# Mutating a nanobody against ammonia monooxygenase

The target was a protein annotated as ammonia monooxygenase, possibly a single domain of it: MSEIKTVGACLGQGAEGSIWFFCPGCKGPHSIKVNSPNTPGPNWGYNGNPDSPTFTPSVLTTGFEHVTEEEHATLMAGGHVEPRPFVCHSFVTEGRIQYLSDSTHALAGQTVDLPDWETSWESW

The starting binder was a 116-residue nanobody: QLQLVESGGGLVQAGGSMRLSCAASGTGKIYVFGWHRQAPGKQRELVAKIKGSSTYYDDSVKGRFTISRDNTKNTVYLQMNSLKVEDTAVYYCAAVTDDPNAPAYWGQGTQVTVSS

Here is the predicted structure of the unmutated complex.
């Protein structure tokens, strides 16, 4: 099992250059790959400050909402439920996370401080 | 891309035991394995997770359930002892990886039914 080491107030570091932060909008951890332009996959610029990070470009995570109790009952009765998209779209600038209005969660359009990484990870 | 496949569910009498397995295949580093369950008419709830060397259990299962992993097979287990009717649910495996587009992956679930 891979481990994540705390590297500052806002960030952890995992394997192969992954950088981790806790996202209040998703209520969970996110990882990104920073300053690794010669490796495959998406790559972010990073100001090098784990206490006040800035990443470029935006961070986008997509998926689907968990079914509601009513939706679950419909599926169990043999009906169809259209999946509801989940979007978390943000800019991380100087230790704050700004959620864009296309985000589907309660913090859409708001800017908040990134939580303490070590505390958030340990309690999550 | 990671796929999770649960197995081991079925019917068991109250007081009995059952072991669930979840095998992970594909690419990516796994940082957390978790077991969740959803009983009829209820929301999905976290049952147990293993994060690094630390384990967590919901209070309703503490002392009865044990999460463990096989480091060589990318497989997580849930040993369920002293089963109760209220443990009846679909059990889902979940994993957290370093995939920046999808922080969590879920299995399709396995039914556990505890009869009195």
């Amino acid at each position: 099992m891979s481990e994540i080491k705390t590297v500052g107030a806002c960030l952890g570091q995992g394997a192969e250059g992954s950088i981790w932060f806790f996202c209040p909008g998703c209520k969970g951890p996110h990882s990104i790959k920073v300053n690794s332009p010669n490796t495959p996959g998406p790559n972010w610029g990073y100001n090098g400050n784990p206490d006040s990070p800035t990443f470029t470009p935006s961070v986008l995570t997509t998926g689907f909402e968990h079914v509601t109790e009513e939706e679950h009952a419909t599926l169990m009765a043999g009906g169809h439920v259209e999946p509801r998209p989940f979007v978390c779209h943000s800019f991380v600038t100087e230790g704050r996370i700004q959620y864009l209005s296309d985000s589907t969660h309660a913090l859409a359009g708001q800017t908040v401080d990134l939580p303490d990484w070590e505390t958030s990870w340990e309690s999550w | 891309q990671l796929q999770l496949v649960e197995s081991g569910g079925g019917l068991v009498q109250a007081g009995g035991s059952m072991r669930l397995s979840c095998a992970a295949s594909g690419t990516g580093k796994i940082y957390v394995f978790g077991w969740h369950r959803q009983a009829p008419g209820k929301q999905r709830e976290l049952v147990a997770k293993i994060k690094g060397s630390s384990t967590y259990y919901d209070d309703s299962v503490k002392g009865r359930f044990t999460i463990s992993r096989d480091n060589t097979k990318n497989t997580v287990y849930l040993q369920m002892n002293s089963l109760k009717v209220e443990d009846t649910a679909v059990y889902y495996c979940a994993a957290v990886t370093d995939d920046p587009n999808a922080p969590a992956y879920w299995g399709q679930g396995t039914q556990v039914t505890v009869s009195s």

Numbering runs sequentially along each chain and follows no antibody scheme. All structures and binding effects here were computed rather than measured.

The site combined the target's N-terminus, strands carrying W20, S31 and T61, and the C-terminal tryptophans W121 and W124. The binder's CDR1 lay against the N-terminus and W20, its CDR2 lysines hydrogen-bonded to the C-terminal backbone, and CDR3 reached across the strands. Framework residues added contacts with target H66 and H72. All mutations below are in the binder.

## D98Y + D99E

In CDR3, D98 hydrogen-bonded through its backbone to target S31, which D99 only grazed. Per the model, D98Y + D99E probably impaired recognition of the target relative to the start.

Y98 found no stable partner, and the binder shifted, losing CDR1 contacts with target S2 and G14. The ring may have suited this spot poorly, though E99 could have contributed. The starting design was kept.

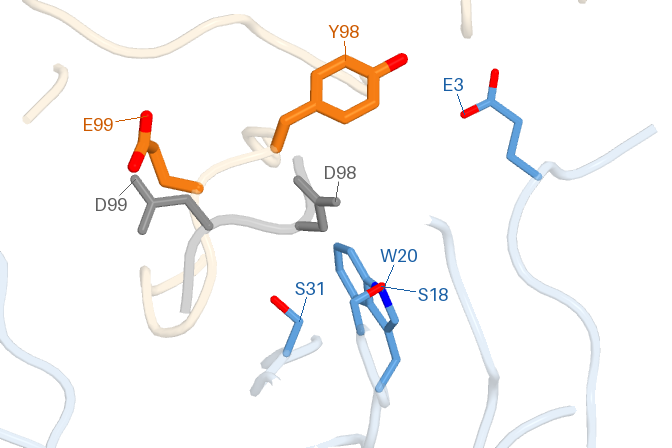
D98Y + D99E near target S18, W20 and S31, with old side chains gray, new ones orange and target residues blue. Throughout, dashed lines are the polar contacts of just the one model drawn; the discussion ignores those that don't recur across predictions.

## V96M + A102V

CDR3's V96 rested against target W20 and W124, while A102 had no consistent contact. This mutant was predicted to bind more tightly than the start.

M96 kept both tryptophans and also reached target P29 and W121, whereas V102 only brushed T61 and T62. A longer, flexible hydrophobic side chain plausibly filled this aromatic patch better, but neither mutation was tested alone. Both were carried forward.

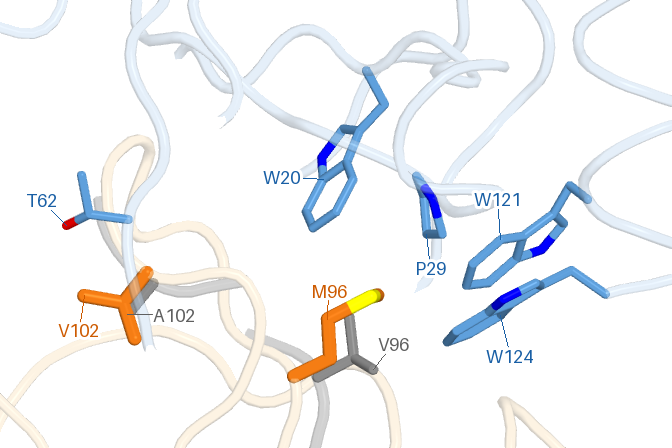
V96M + A102V with target W20, P29, T62, W121 and W124.

## D98N + V102S

In the best design so far, D98 formed a salt bridge with target K33 besides its bond to S31, and V102 skimmed T61 and T62. The mutant showed greatly reduced predicted binding.

It could not be placed reliably on the target. Asparagine resembles aspartate in shape but lacks the charge, so losing the salt bridge was a reasonable suspect.

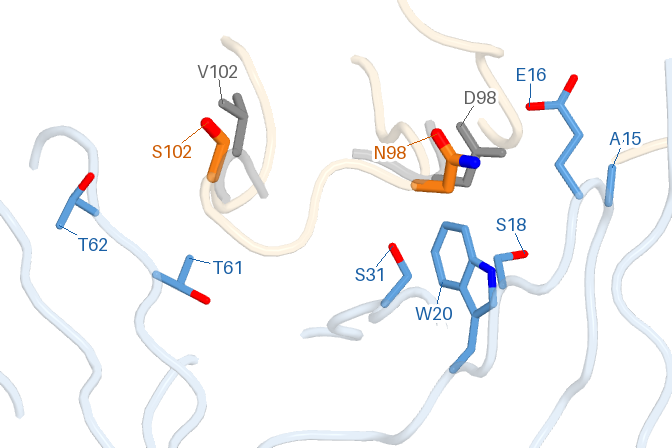
D98N + V102S with target E16, S31, T61 and T62.

## M96Y + D99S

M96 sat among target W20, P29, W121 and W124, and D99 lay at the edge of S31. For this mutant, the computed strength of binding shrank sharply.

No trustworthy pose emerged. A rigid tyrosine with a polar tip may not fit where methionine can bend, although the charge at 99 was removed too.

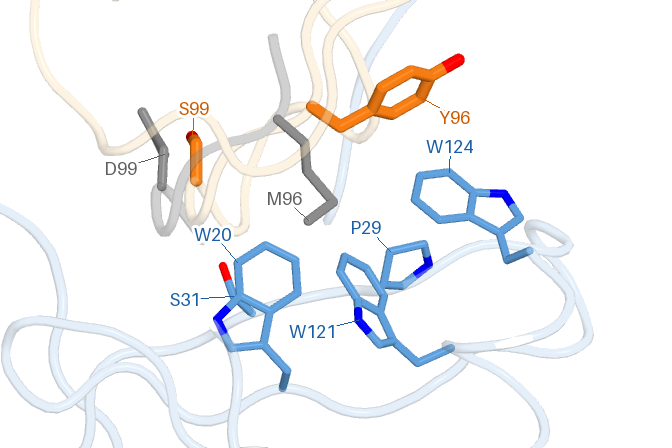
M96Y + D99S with target W20, P29, S31, W121 and W124.

## M96A + P100L

M96 occupied the tryptophan patch, while P100 leaned on target I32 and W44 and hydrogen-bonded through its backbone to T61. After these mutations, the binder was expected to hold on far more loosely than the best design so far.

Its placement was uncertain. Alanine would leave hydrophobic space unfilled, and replacing proline could loosen CDR3.

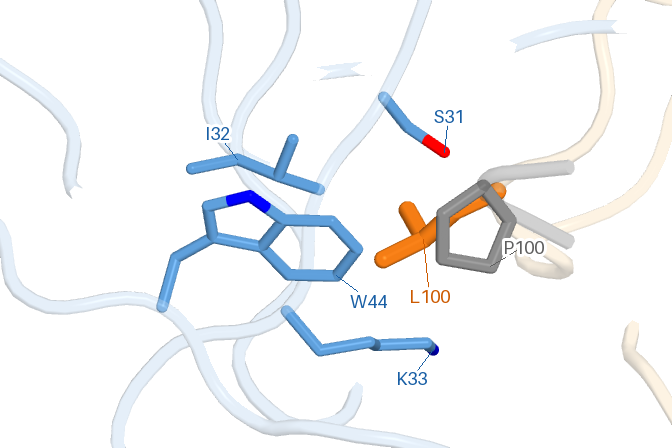
P100L laid onto the earlier design's pose, near target S31, I32, K33 and W44.

## K51R + N101Y

CDR2's K51 lay against target W121 and hydrogen-bonded to the backbones of W121 and W124. CDR3's N101 bonded to the target backbone at L60 and T62. Per the model, the pair probably impaired recognition severely.

The new contacts could not be assigned. Both replacements are bulkier, and either might have upset the geometry of those hydrogen bonds.

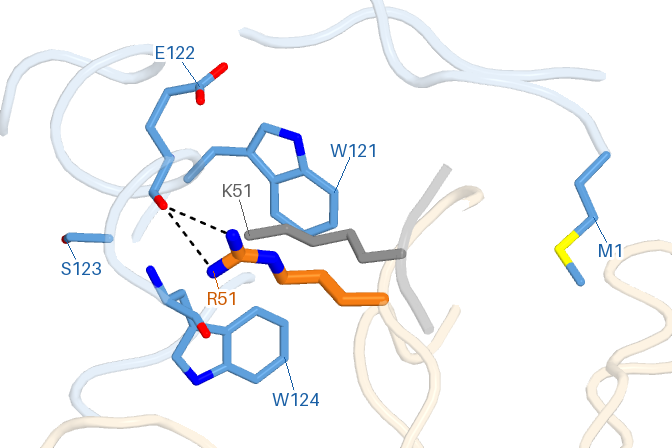
K51R with target M1, W121, E122, S123 and W124.

## M96F + D98Y

These mutations replaced the methionine in the tryptophan patch and the aspartate paired with target K33. The mutant was predicted to bind much more loosely than the best design so far.

There was no dependable pose to inspect. Tyrosine cannot supply the salt bridge, so the loss could not simply be blamed on phenylalanine's shape.

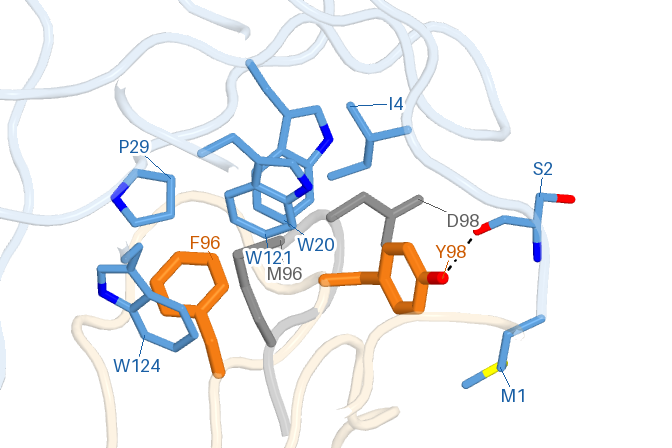
M96F + D98Y with target I4, W20, P29, W121 and W124.

## F33M + T97S

CDR1's F33 had no lasting target contact, and CDR3's T97 only brushed target W20 and S31. The mutant showed much weaker modelled binding.

Neither position changed its contacts, but elsewhere binder Q43, R44 and N101 lost contacts with target E69, H66 and L60, respectively. The local contacts did not explain this. Perhaps threonine's branched side chain had helped hold CDR3 in shape.

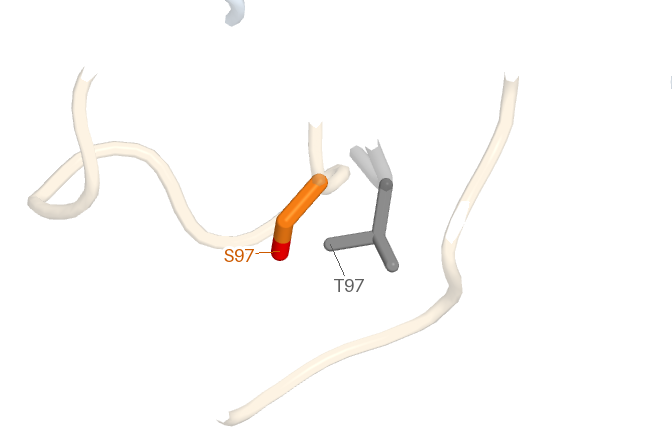
T97S, with no target residue close enough to be drawn.

## G52W + D98W

G52 in CDR2 grazed target M1, while D98 engaged S31 and K33. With tryptophan at both positions, the predicted strength of binding fell steeply.

No convincing arrangement was found. Crowding where glycine had been and loss of the salt bridge were both plausible causes.

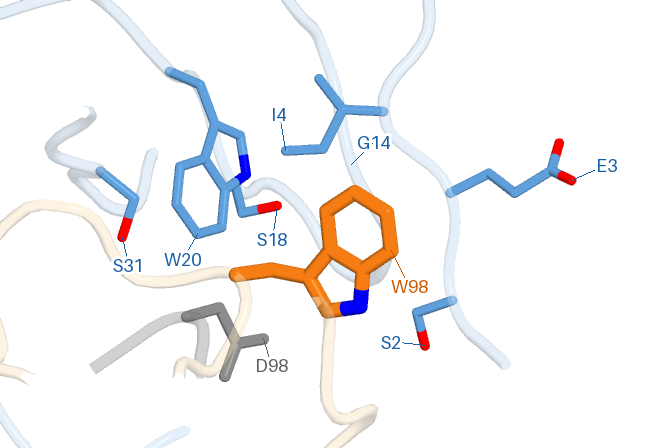
D98W laid onto the earlier design's pose, near target I4, S18, W20 and S31.

## G52L + D98N

The same glycine beside target M1 became leucine, and the aspartate facing K33 became its neutral amide. Afterwards, the binder was expected to grip far more loosely than the best design so far.

The pose was again unresolved. Preserving size at 98 had not sufficed in either pairing, which suggested that charge mattered, though L52 could also have strained CDR2.

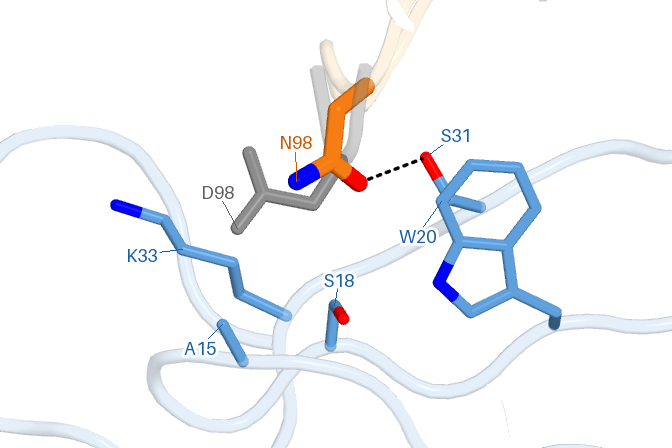
D98N with target A15, S18, W20, S31 and K33.

## F33M + P103S

F33 lacked a regular target partner, and CDR3's P103 rested on target T61. Per the model, these mutations probably enhanced recognition.

M33 now touched target M1, while S103 only skimmed T61 and T62. The added contact or a freer CDR3 backbone may have helped. Since F33M had fared badly alongside T97S, the accompanying mutation evidently mattered. F33M + P103S joined V96M + A102V in the best design so far.

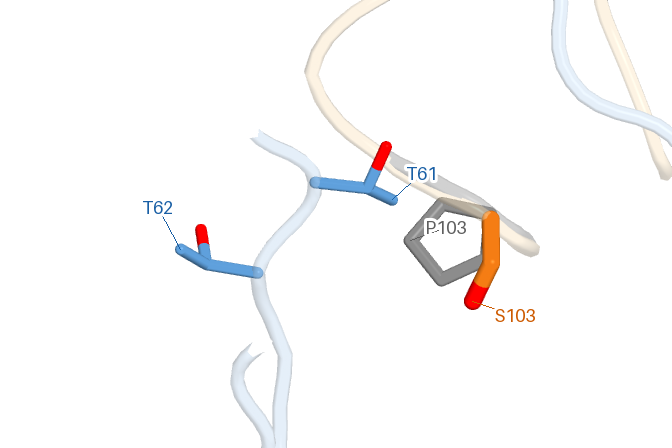
P103S with target T61 and T62.

## Y31F + K51R

CDR1's Y31 nestled among target S2, E3, I4, G14 and W20, hydrogen-bonding to S18 and the A15 backbone. K51 bonded to the target backbone at W121, E122 and W124. This mutant was predicted to bind more loosely than the best design so far.

It adopted a different pose, with F31 against target W20, F22, P29 and the C-terminal region, and R51 salt-bridged to E118. Losing the tyrosine hydroxyl may have released CDR1, or arginine may have favored the other position.

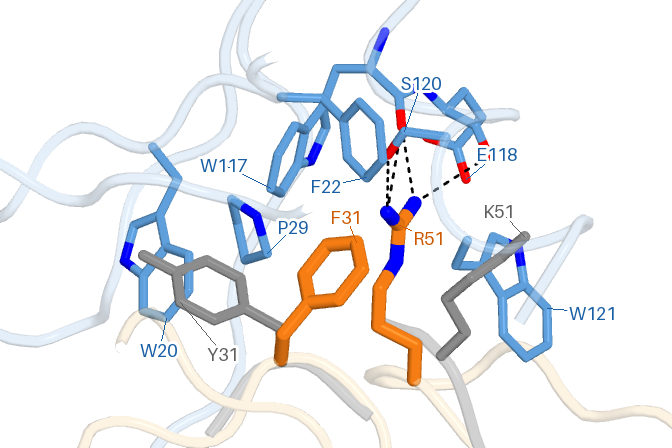
Y31F + K51R with the old binder laid onto the new pose, near target W20, F22, W117, E118 and W121.

## K29R + K51I

CDR1's K29 touched target A15 and formed a salt bridge with E16, while K51 held the C-terminal backbone. The mutant showed sharply reduced computed binding.

R29 preserved the salt bridge. I51 still touched target W121 but had no amine to donate hydrogen bonds. That loss seemed the likelier cause, even though binder K49 picked up bonds to target W121 and E122.

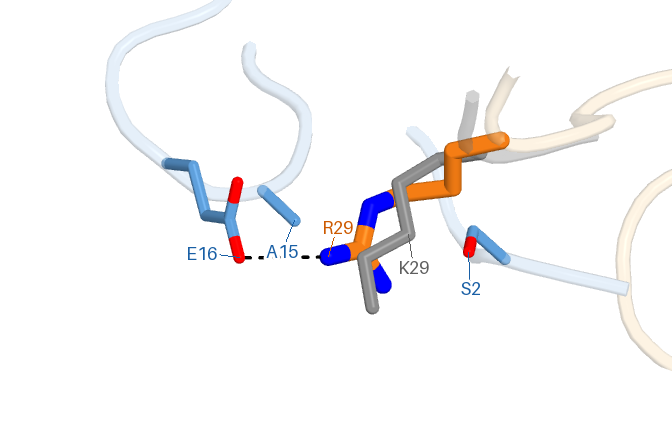
K29R with target S2, A15 and E16.

## S103Y + A104E

In CDR3, S103 made only glancing contact with target T61 and T62, and A104 had no steady partner. For this mutant, the predicted strength of binding grew.

Y103 settled against target C26, G28, H30, T61 and F86 and formed a backbone hydrogen bond with T62, although binder M96 lost touch with W20 and W121. E104 found no stable contact. The ring's broad packing was the more visible explanation, but an effect of glutamate could not be excluded. Both mutations were carried forward.

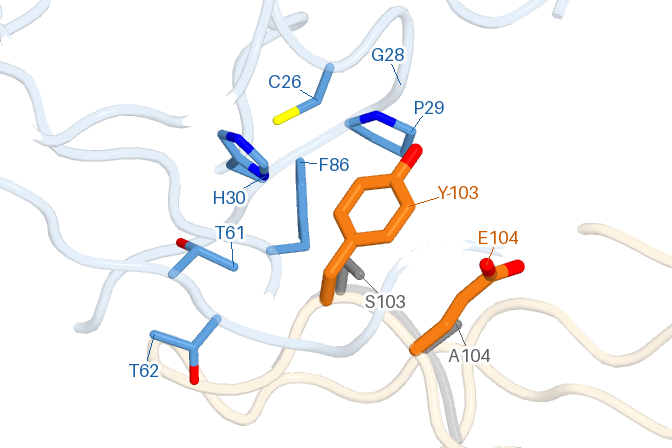
S103Y + A104E with target C26, G28, H30, T61, T62 and F86.

## Y31N + N101T

Y31 bridged the target's N-terminus and the strands around S18, and N101 hydrogen-bonded to target L60 and T62. After these mutations, the binder was expected to hold on much more loosely than the best design so far.

It had no reliable pose. Asparagine lacks tyrosine's ring and reach, and threonine may have been too short to bond to L60.

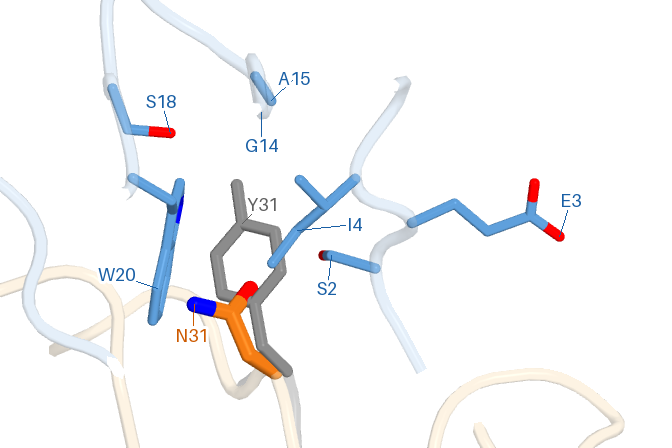
Y31N laid onto the earlier design's pose, near target I4, G14, A15, S18 and W20.

## I50P + D98R

CDR2's I50 touched target M1, and D98 paired with K33 while lying near the like-charged E16. Per the model, these mutations probably impaired recognition greatly.

The binder's position was undetermined. Arginine might suit E16 but would repel K33, and proline could have distorted the backbone next to binder K51.

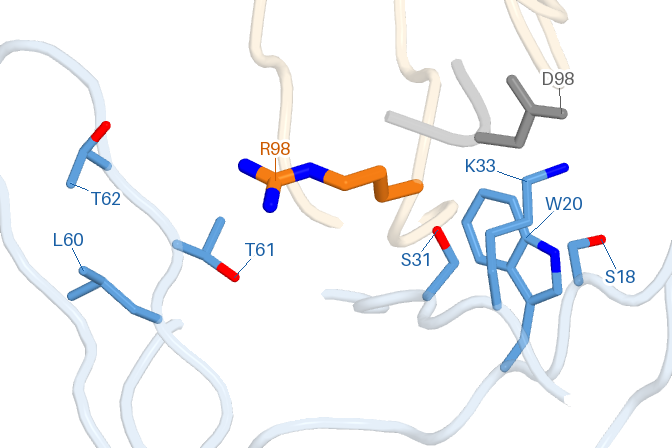
D98R laid onto the earlier design's pose, near target W20, S31, K33 and T61.

## The resulting design and what the target favored

The best design overall carried F33M + V96M + A102V + P103Y + A104E, and its predicted binding was far better than the start's: QLQLVESGGGLVQAGGSMRLSCAASGTGKIYVMGWHRQAPGKQRELVAKIKGSSTYYDDSVKGRFTISRDNTKNTVYLQMNSLKVEDTAVYYCAAMTDDPNVYEYWGQGTQVTVSS

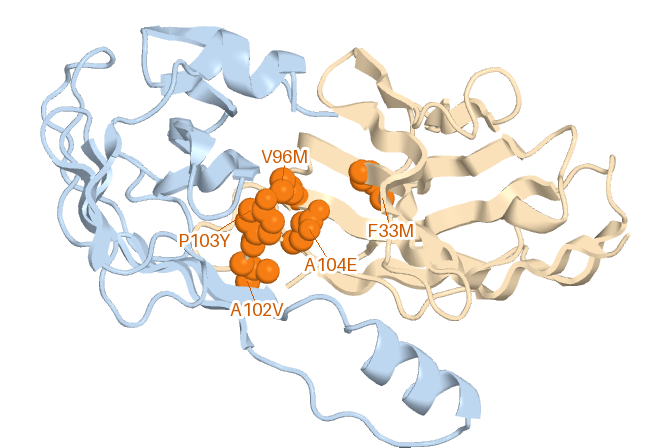
The whole final complex, with the target pale blue, the binder pale orange and side chains that differ from the start as orange spheres.

Because mutations came in pairs, individual preferences remain inferences. For packing, the predictions favored a flexible methionine at binder position 96 against target P29 and W124, and tyrosine at 103 against H30 and F86. For polar anchoring, they favored Y31 with both ring and hydroxyl, K51 donating hydrogen bonds to the target's C-terminal backbone, and a negative D98 opposite target K33. Binder P100 and N101 were best left in place along target L60 to T62.

The predictions disfavored pairs that put an aromatic ring or alanine at binder position 96, removed the negative charge at 98, replaced K51, enlarged G52, trimmed T97 or introduced proline at 50. Overall, they favored adding hydrophobic contact from CDR3 while keeping the polar anchors intact.